Nanobody substitutions against a Flavobacteriales GAF domain protein

Target, a GAF domain-containing protein: MSILKSIEKNREKHKKLCDDIRKSKIYFDWVGIYWMNYSNQTLELGVFSGTPTEHVSIPFGKGVCGQVALTGETLEIGNVKEEENYIACSLETQSEIVVPIYKNGKLIGQLDIDSHSKNPFKPEDHIFLENICRSIAESI

Starting nanobody (VHH): QVQLVESGGGLVQAGGSLRLSCAASGFTLSSGFSAWYRQAPGKEREWVAAIGFGEDTIKYADSVKGRFTISRDNAKNTVYLQMNSLKPEDTAVYYCYVLDSGRYWGQGTQVTVSA

Co-folded model of the target and the binder:
Amino acid sequence: MSILKSIEKNREKHKKLCDDIRKSKIYFDWVGIYWMNYSNQTLELGVFSGTPTEHVSIPFGKGVCGQVALTGETLEIGNVKEEENYIACSLETQSEIVVPIYKNGKLIGQLDIDSHSKNPFKPEDHIFLENICRSIAESI
Amino acid sequence: QVQLVESGGGLVQAGGSLRLSCAASGFTLSSGFSAWYRQAPGKEREWVAAIGFGEDTIKYADSVKGRFTISRDNAKNTVYLQMNSLKPEDTAVYYCYVLDSGRYWGQGTQVTVSA
């Protein structure tokens, strides 16, 4: 089964997962999954929980998500106003963490968490979200 | 303190070549992520090329594939962008970007490609 077909079959499960993540912490204000599109060099928004965003397709290199597409490593920005390469996801966003999703050593997507608080993310949040990203990869 | 100094920009005719350099101090480039971005007048800064952590992982924007080559010289602690077959559309300020313990930008170097 292709990755694209597997993503589609798991949409409801992944949507519920985004909802559950957002409810798990008061400072998780938006949760979404972006999938890598290497043909277009873009991140394409899949499912999400929270206010709809206009950033449904993000070029590689642009914003926090676009930087993770290049580095393949978790990136946390505690205060987005300090980031020169930032895309405003909403007027209320103050911080962001983006965690890569790897399957068989290949970067296939990323989990994106926005917060309305500055510097809200804890070290245990990194571990929690990384474990979730492994589960997402296993489901595909 | 991390410091990045770009050089090698200039004016060149379409079809020509330039080599940009980004010399780093305050950290070792081979252990970090380096990239080139560019910003044309009135446009947002966009990614051009990247060279990744540890073992080389090299990526290019589609607009420059086959024409630009990113490389790193660990002995000189310098990342390069070799730009061949230049087009007027490549005219921009080119910025070096490094991710190590922090996120660092160089001051930029102007590249102008005349028709």

Residues are numbered sequentially along each chain, not by an antibody scheme. All structures and binding outcomes are computed predictions, not measurements.

The site on the target includes helical residues Q67, L70, T71 and E82, strand residues Q41, L75 and I77, and loop residues F60, G61, K62, E73, E83, E84 and N85. In the starting design, binder framework residue W47 rests on target F60, G61 and L70, while binder Y37 hydrogen-bonds to G61 and N85 and binder E44 pairs with K62. Each trial modifies the current lead, initially the starting design, and is compared with it.

Trial 1. The substitutions are F53Y/R103L. Binder F53, in CDR2, lies against target T71 and E73; binder R103, in CDR3, contacts I77 and forms a salt bridge with E83. Predicted binding is reduced, and the starting design is kept. The variant has no reliable pose. Leucine cannot pair with E83, a plausible cost, although the added hydroxyl at 53 may also contribute.

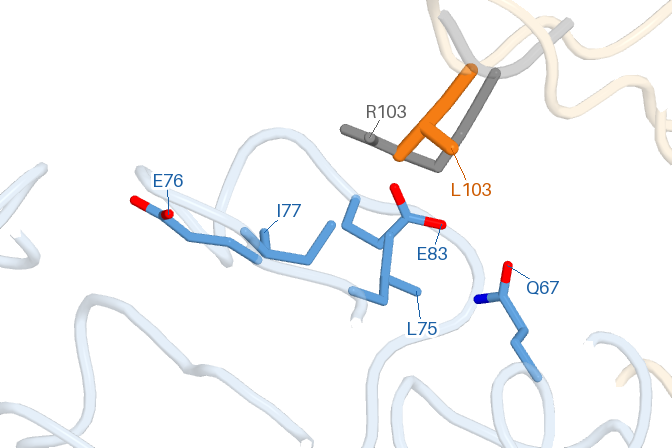
R103L near target Q67, I77 and E83, with the old side chain gray, the new one orange and target residues blue. Here and below, any dashes link polar atoms that lie close in one sampled model; the text counts only contacts that most of the models share.

Trial 2. F33Y/R103F replaces the same arginine and adds a hydroxyl to binder F33, a CDR1 residue resting on target L70 and T71. The variant underperforms in silico and is dropped. Its placement is uncertain. Loss of the E83 salt bridge is again a candidate cause, but cannot be separated from the change at 33.

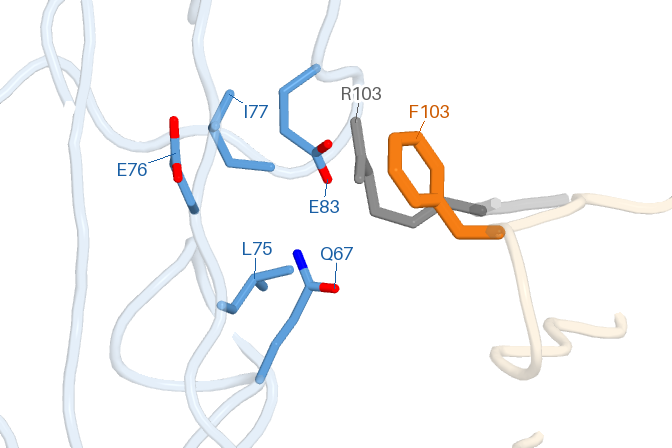
R103F laid onto the earlier design's pose, near target Q67, I77 and E83.

Trial 3. L29V/D100K alters binder residues in CDR1 and CDR3, neither in steady contact with the target. The result is a predicted gain, and the variant becomes the current lead. Neither new residue makes a steady contact, so contacts do not explain it. Exchanging a negative charge for a positive one may suit this glutamate-rich site, though V29 could also matter.

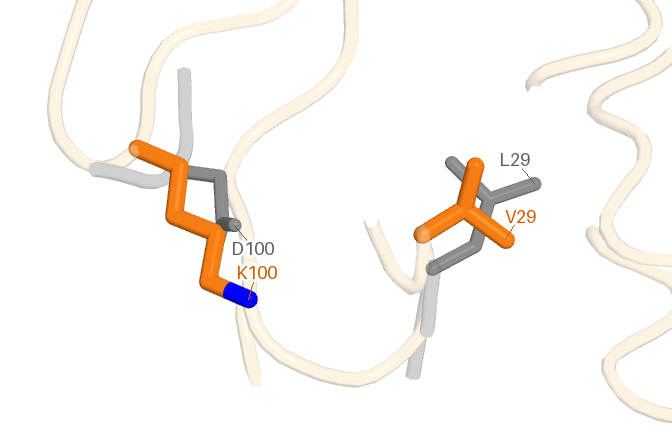
L29V/D100K, with no target residue close enough to be drawn.

Trial 4. F53R replaces a CDR2 phenylalanine that, in the current lead, no longer touches the target consistently. Predicted binding is improved, and R53 is carried forward. The arginine forms a salt bridge with target E73. A long, positive side chain probably makes better use of this position than an uncharged ring.

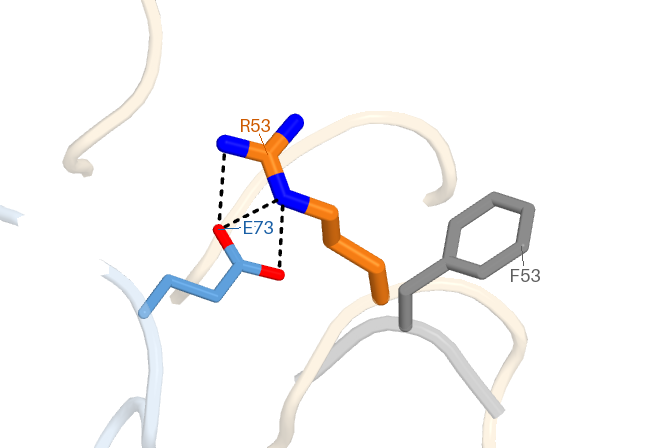
F53R beside target E73.

Trial 5. In R53K/Y97L, the outgoing binder arginine pairs with target E73, and the CDR3 tyrosine both touches and hydrogen-bonds to Q67. A large predicted loss follows, and the current lead stands. K53 keeps the salt bridge, whereas L97 only grazes Q67. Binder R103 takes up contact with Q67, and binder L99 leaves L75. Removal of the tyrosine is the likelier cause, since the charge pair at 53 survives.

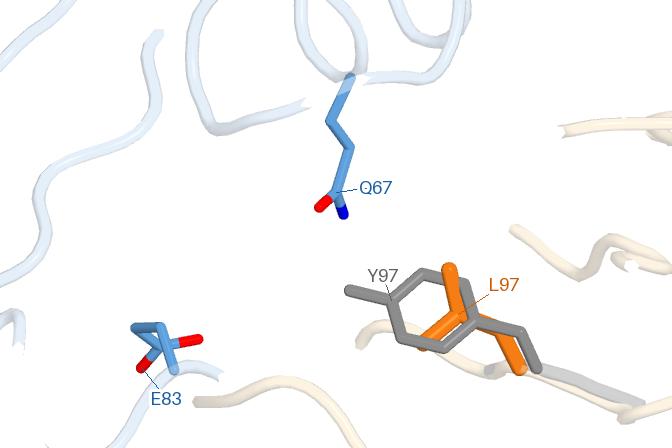
Y97L near target Q67 and E83.

Trial 6. F33V/R103I puts branched aliphatic side chains in place of the binder ring on target L70 and T71 and the arginine on I77 and E83. The variant underperforms by a wide margin in silico and is discarded. No dependable pose emerges. Isoleucine, like leucine and phenylalanine, offers E83 no countercharge, but the valine may share responsibility.

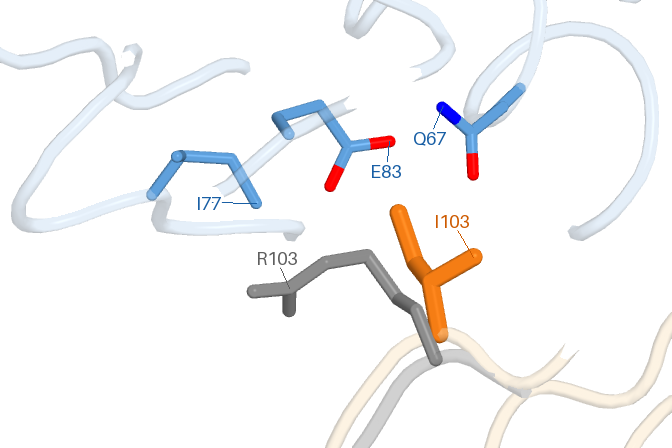
R103I laid onto the earlier design's pose, near target Q67, I77 and E83.

Trial 7. F33D/S34M changes adjacent CDR1 residues: F33 lies on target L70 and T71, and S34 has no steady target contact. The variant outperforms the current lead in silico and replaces it. D33 touches T71 but sits near the like charge of E73, and M34 makes no steady contact. In CDR3, binder L99 moves from L75 onto L70 and T71, the K100 backbone hydrogen-bonds to Q67, and R103 loses its packing against I77 and E83. Removing the ring may make room for L99, although neither substitution is tested alone.

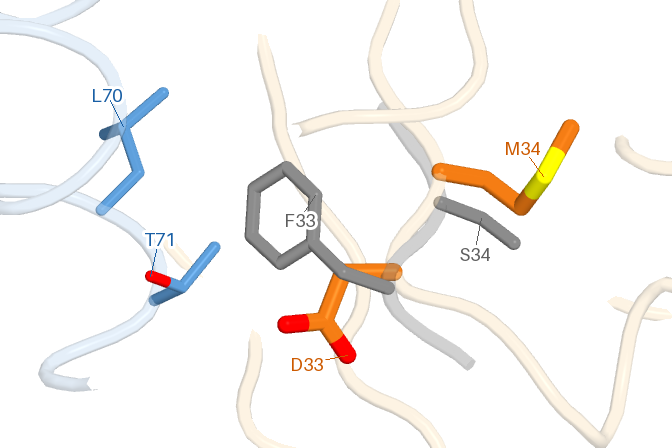
F33D/S34M near target L70 and T71.

Trial 8. K59T/G102Q replaces a CDR2 lysine that touches target L70 and hydrogen-bonds to its backbone, along with a CDR3 glycine that makes a backbone-to-backbone hydrogen bond with E84. Predicted binding is sharply reduced, so neither is kept. The complex cannot be modelled with confidence. Threonine may be too short to reach L70, and a side chain at 102 may disturb a loop shape that depends on glycine.

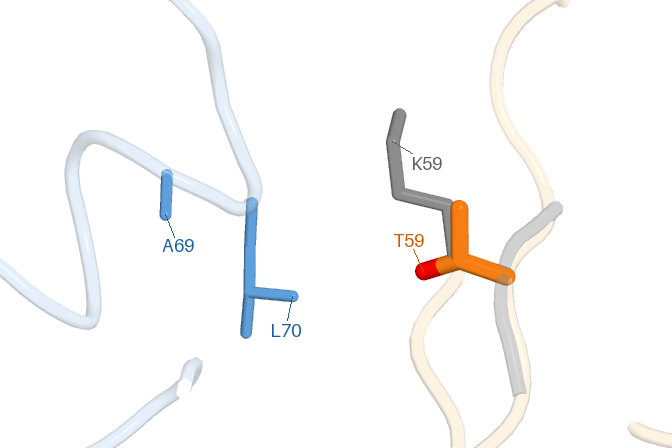
K59T laid onto the earlier design's pose, near target A69 and L70.

Trial 9. G102S/R103G changes the same binder glycine and its neighbor R103, which now only brushes target E82 and E84. The predicted loss is large, and the current lead is retained. There is no trustworthy pose to inspect. Both tested replacements of G102 accompany losses, consistent with a need for glycine's backbone freedom, but this variant also removes a positive charge near the glutamates.

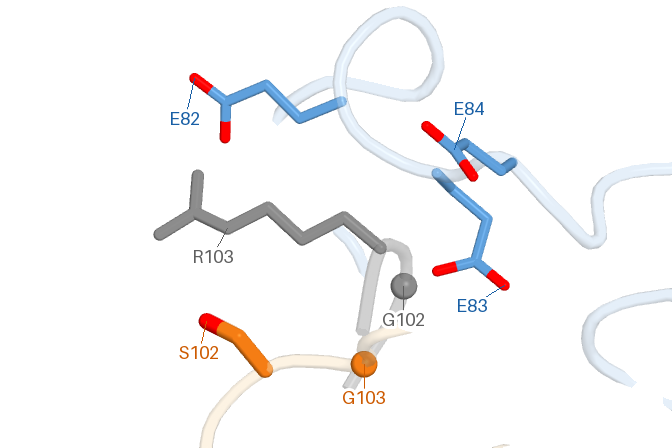
G102S/R103G laid onto the earlier design's pose, near target E82, E83 and E84.

Trial 10. Y97F removes only the hydroxyl from the binder tyrosine that contacts and hydrogen-bonds to target Q67. Predicted binding is greatly reduced, and Y97 stays. The variant finds no well-defined position on the target. Together with the leucine in trial 5, this suggests that position 97 needs the hydrogen-bonding group and that hydrophobic bulk is insufficient.

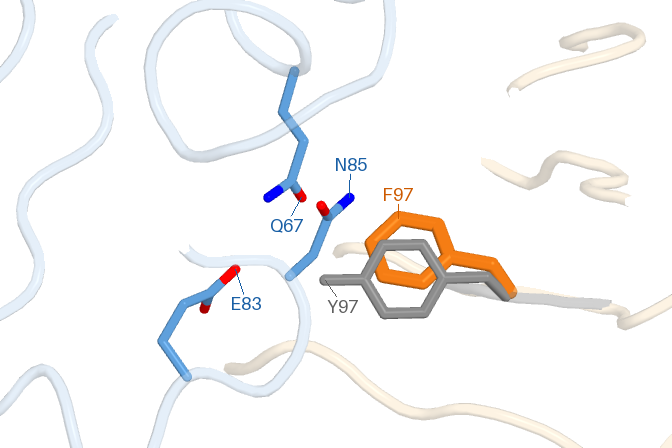
Y97F laid onto the earlier design's pose, near target Q67, E83 and N85.

Trial 11. S101R replaces a CDR3 serine in marginal contact with target Q67 and E83. This gives a predicted gain and a new current lead. R101 itself has no steady partner. However, binder Y97 gains a hydrogen bond to E83, L99 gains contact with Q67, R103 settles against E82, and D33 no longer lies close to E73. The benefit appears indirect, perhaps through a reseated loop or added positive charge near an acidic surface.

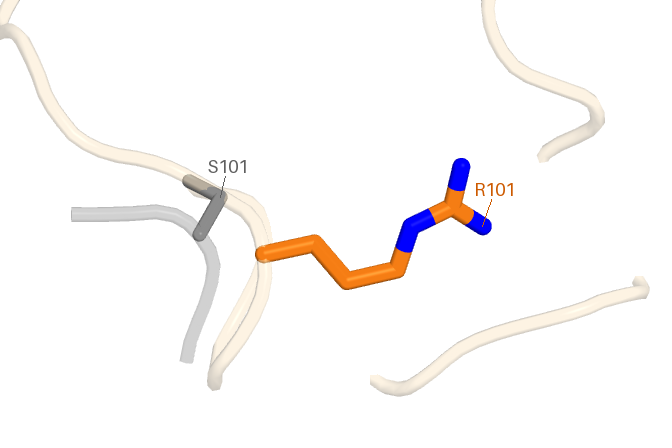
S101R, with no target residue close enough to be drawn.

Trial 12. L99N/Y104R alters the CDR3 leucine lying across target Q67, L70 and T71 and the tyrosine resting on E82 and E84. The variant underperforms markedly in silico and is set aside. Its binding mode is unresolved. Asparagine probably suits the nonpolar L70 poorly, and arginine may not reproduce the ring's packing. Added positive charge is evidently not enough to offset these changes.

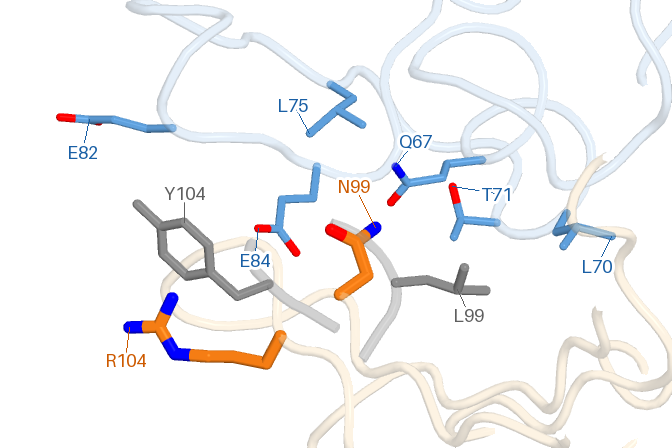
L99N/Y104R laid onto the earlier design's pose, near target Q67, L70, T71, E82 and E84.

Trial 13. L99V/K100D shortens that leucine and restores the original aspartate at 100. Binder K100 by now forms a salt bridge with target E73, hydrogen-bonds to Q67 and the T74 backbone, and lies against L75. A large predicted loss leaves the current lead in place. No reliable complex is obtained. Aspartate would likely repel E73, and valine may fall short of the helix; either could account for the result.

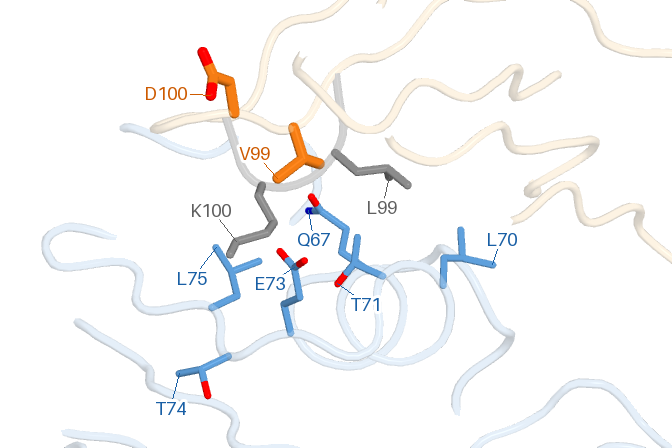
L99V/K100D laid onto the earlier design's pose, near target Q67, L70, T71, E73, T74 and L75.

Trial 14. G32A adds a methyl group to a CDR1 glycine with no steady target contact. Predicted binding is much reduced, and the glycine is retained. The pose is uncertain, and no direct contact of G32 explains the loss. CDR1 may need a backbone conformation, or a tight fit, that alanine cannot accommodate.

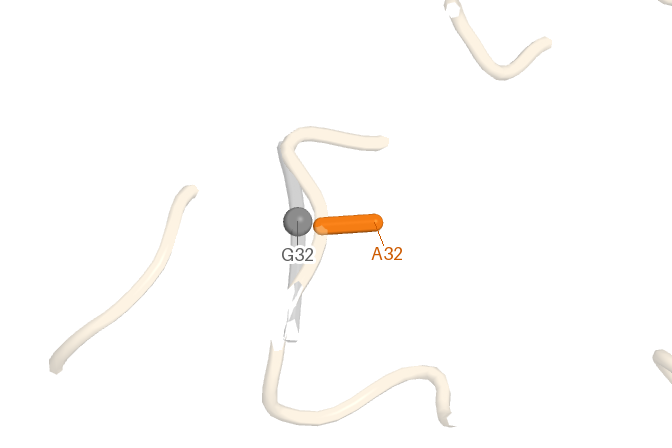
G32A laid onto the earlier design's pose, with no target residue close enough to be drawn.

Trial 15. D33L/Y104W replaces the binder aspartate touching target T71 and enlarges the ring on E82 and E84. The outcome is a large predicted loss, and neither substitution is adopted. The variant is not confidently placed. Leucine at 33 might compete with binder L99 for space, while tryptophan may fit poorly against the glutamates.

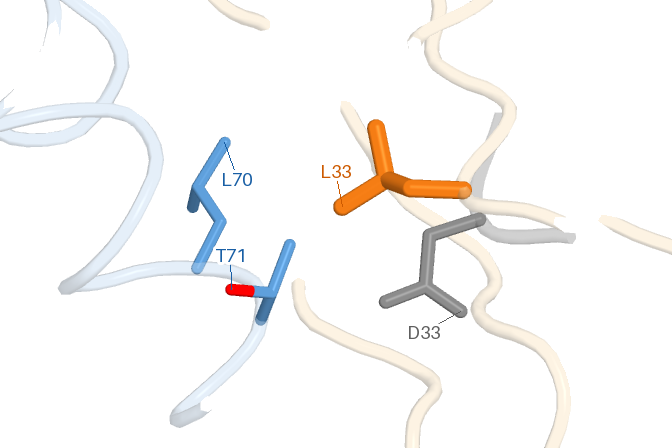
D33L near target L70 and T71.

The best design overall comes from trial 11 and carries L29V/F33D/S34M/F53R/D100K/S101R. It far outperforms the starting design in silico, and its interface is predicted with confidence.

Final nanobody: QVQLVESGGGLVQAGGSLRLSCAASGFTVSSGDMAWYRQAPGKEREWVAAIGRGEDTIKYADSVKGRFTISRDNAKNTVYLQMNSLKPEDTAVYYCYVLKRGRYWGQGTQVTVSA

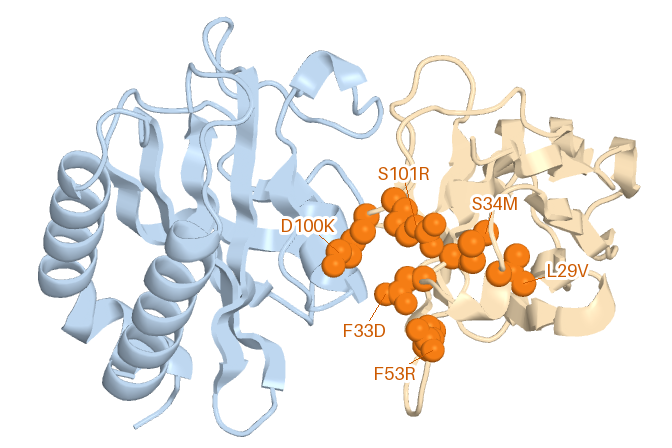
The final complex, with the target pale blue, the binder pale orange and side chains that differ from the start as orange spheres.

For this target, the predictions favor nonpolar cover for F60 and L70, with hydrogen-bonding and positive groups around it. Binder W47 and L99 provide the cover. Framework residues Y37, E44, Y60, D62 and W105, none of them varied, engage target G61, K62, Q41, E84 and N85, and binder K59 reaches the L70 backbone.

The acidic residues favor long, basic partners: binder K100 pairs with E73 and R103 with E83. Arginine also helps at 53 and 101, although neither makes a steady contact in the final model. Position 97 favors tyrosine, which finally hydrogen-bonds to E83, and Y104 rests on E82 and E84.

The clearest changes to avoid are removing the Y97 hydroxyl and replacing G32 with alanine, each a large predicted loss on its own. Paired substitutions argue more tentatively against shortening K59 or L99, returning an acid to 100, making 33 hydrophobic again, or replacing G102, R103 or Y104.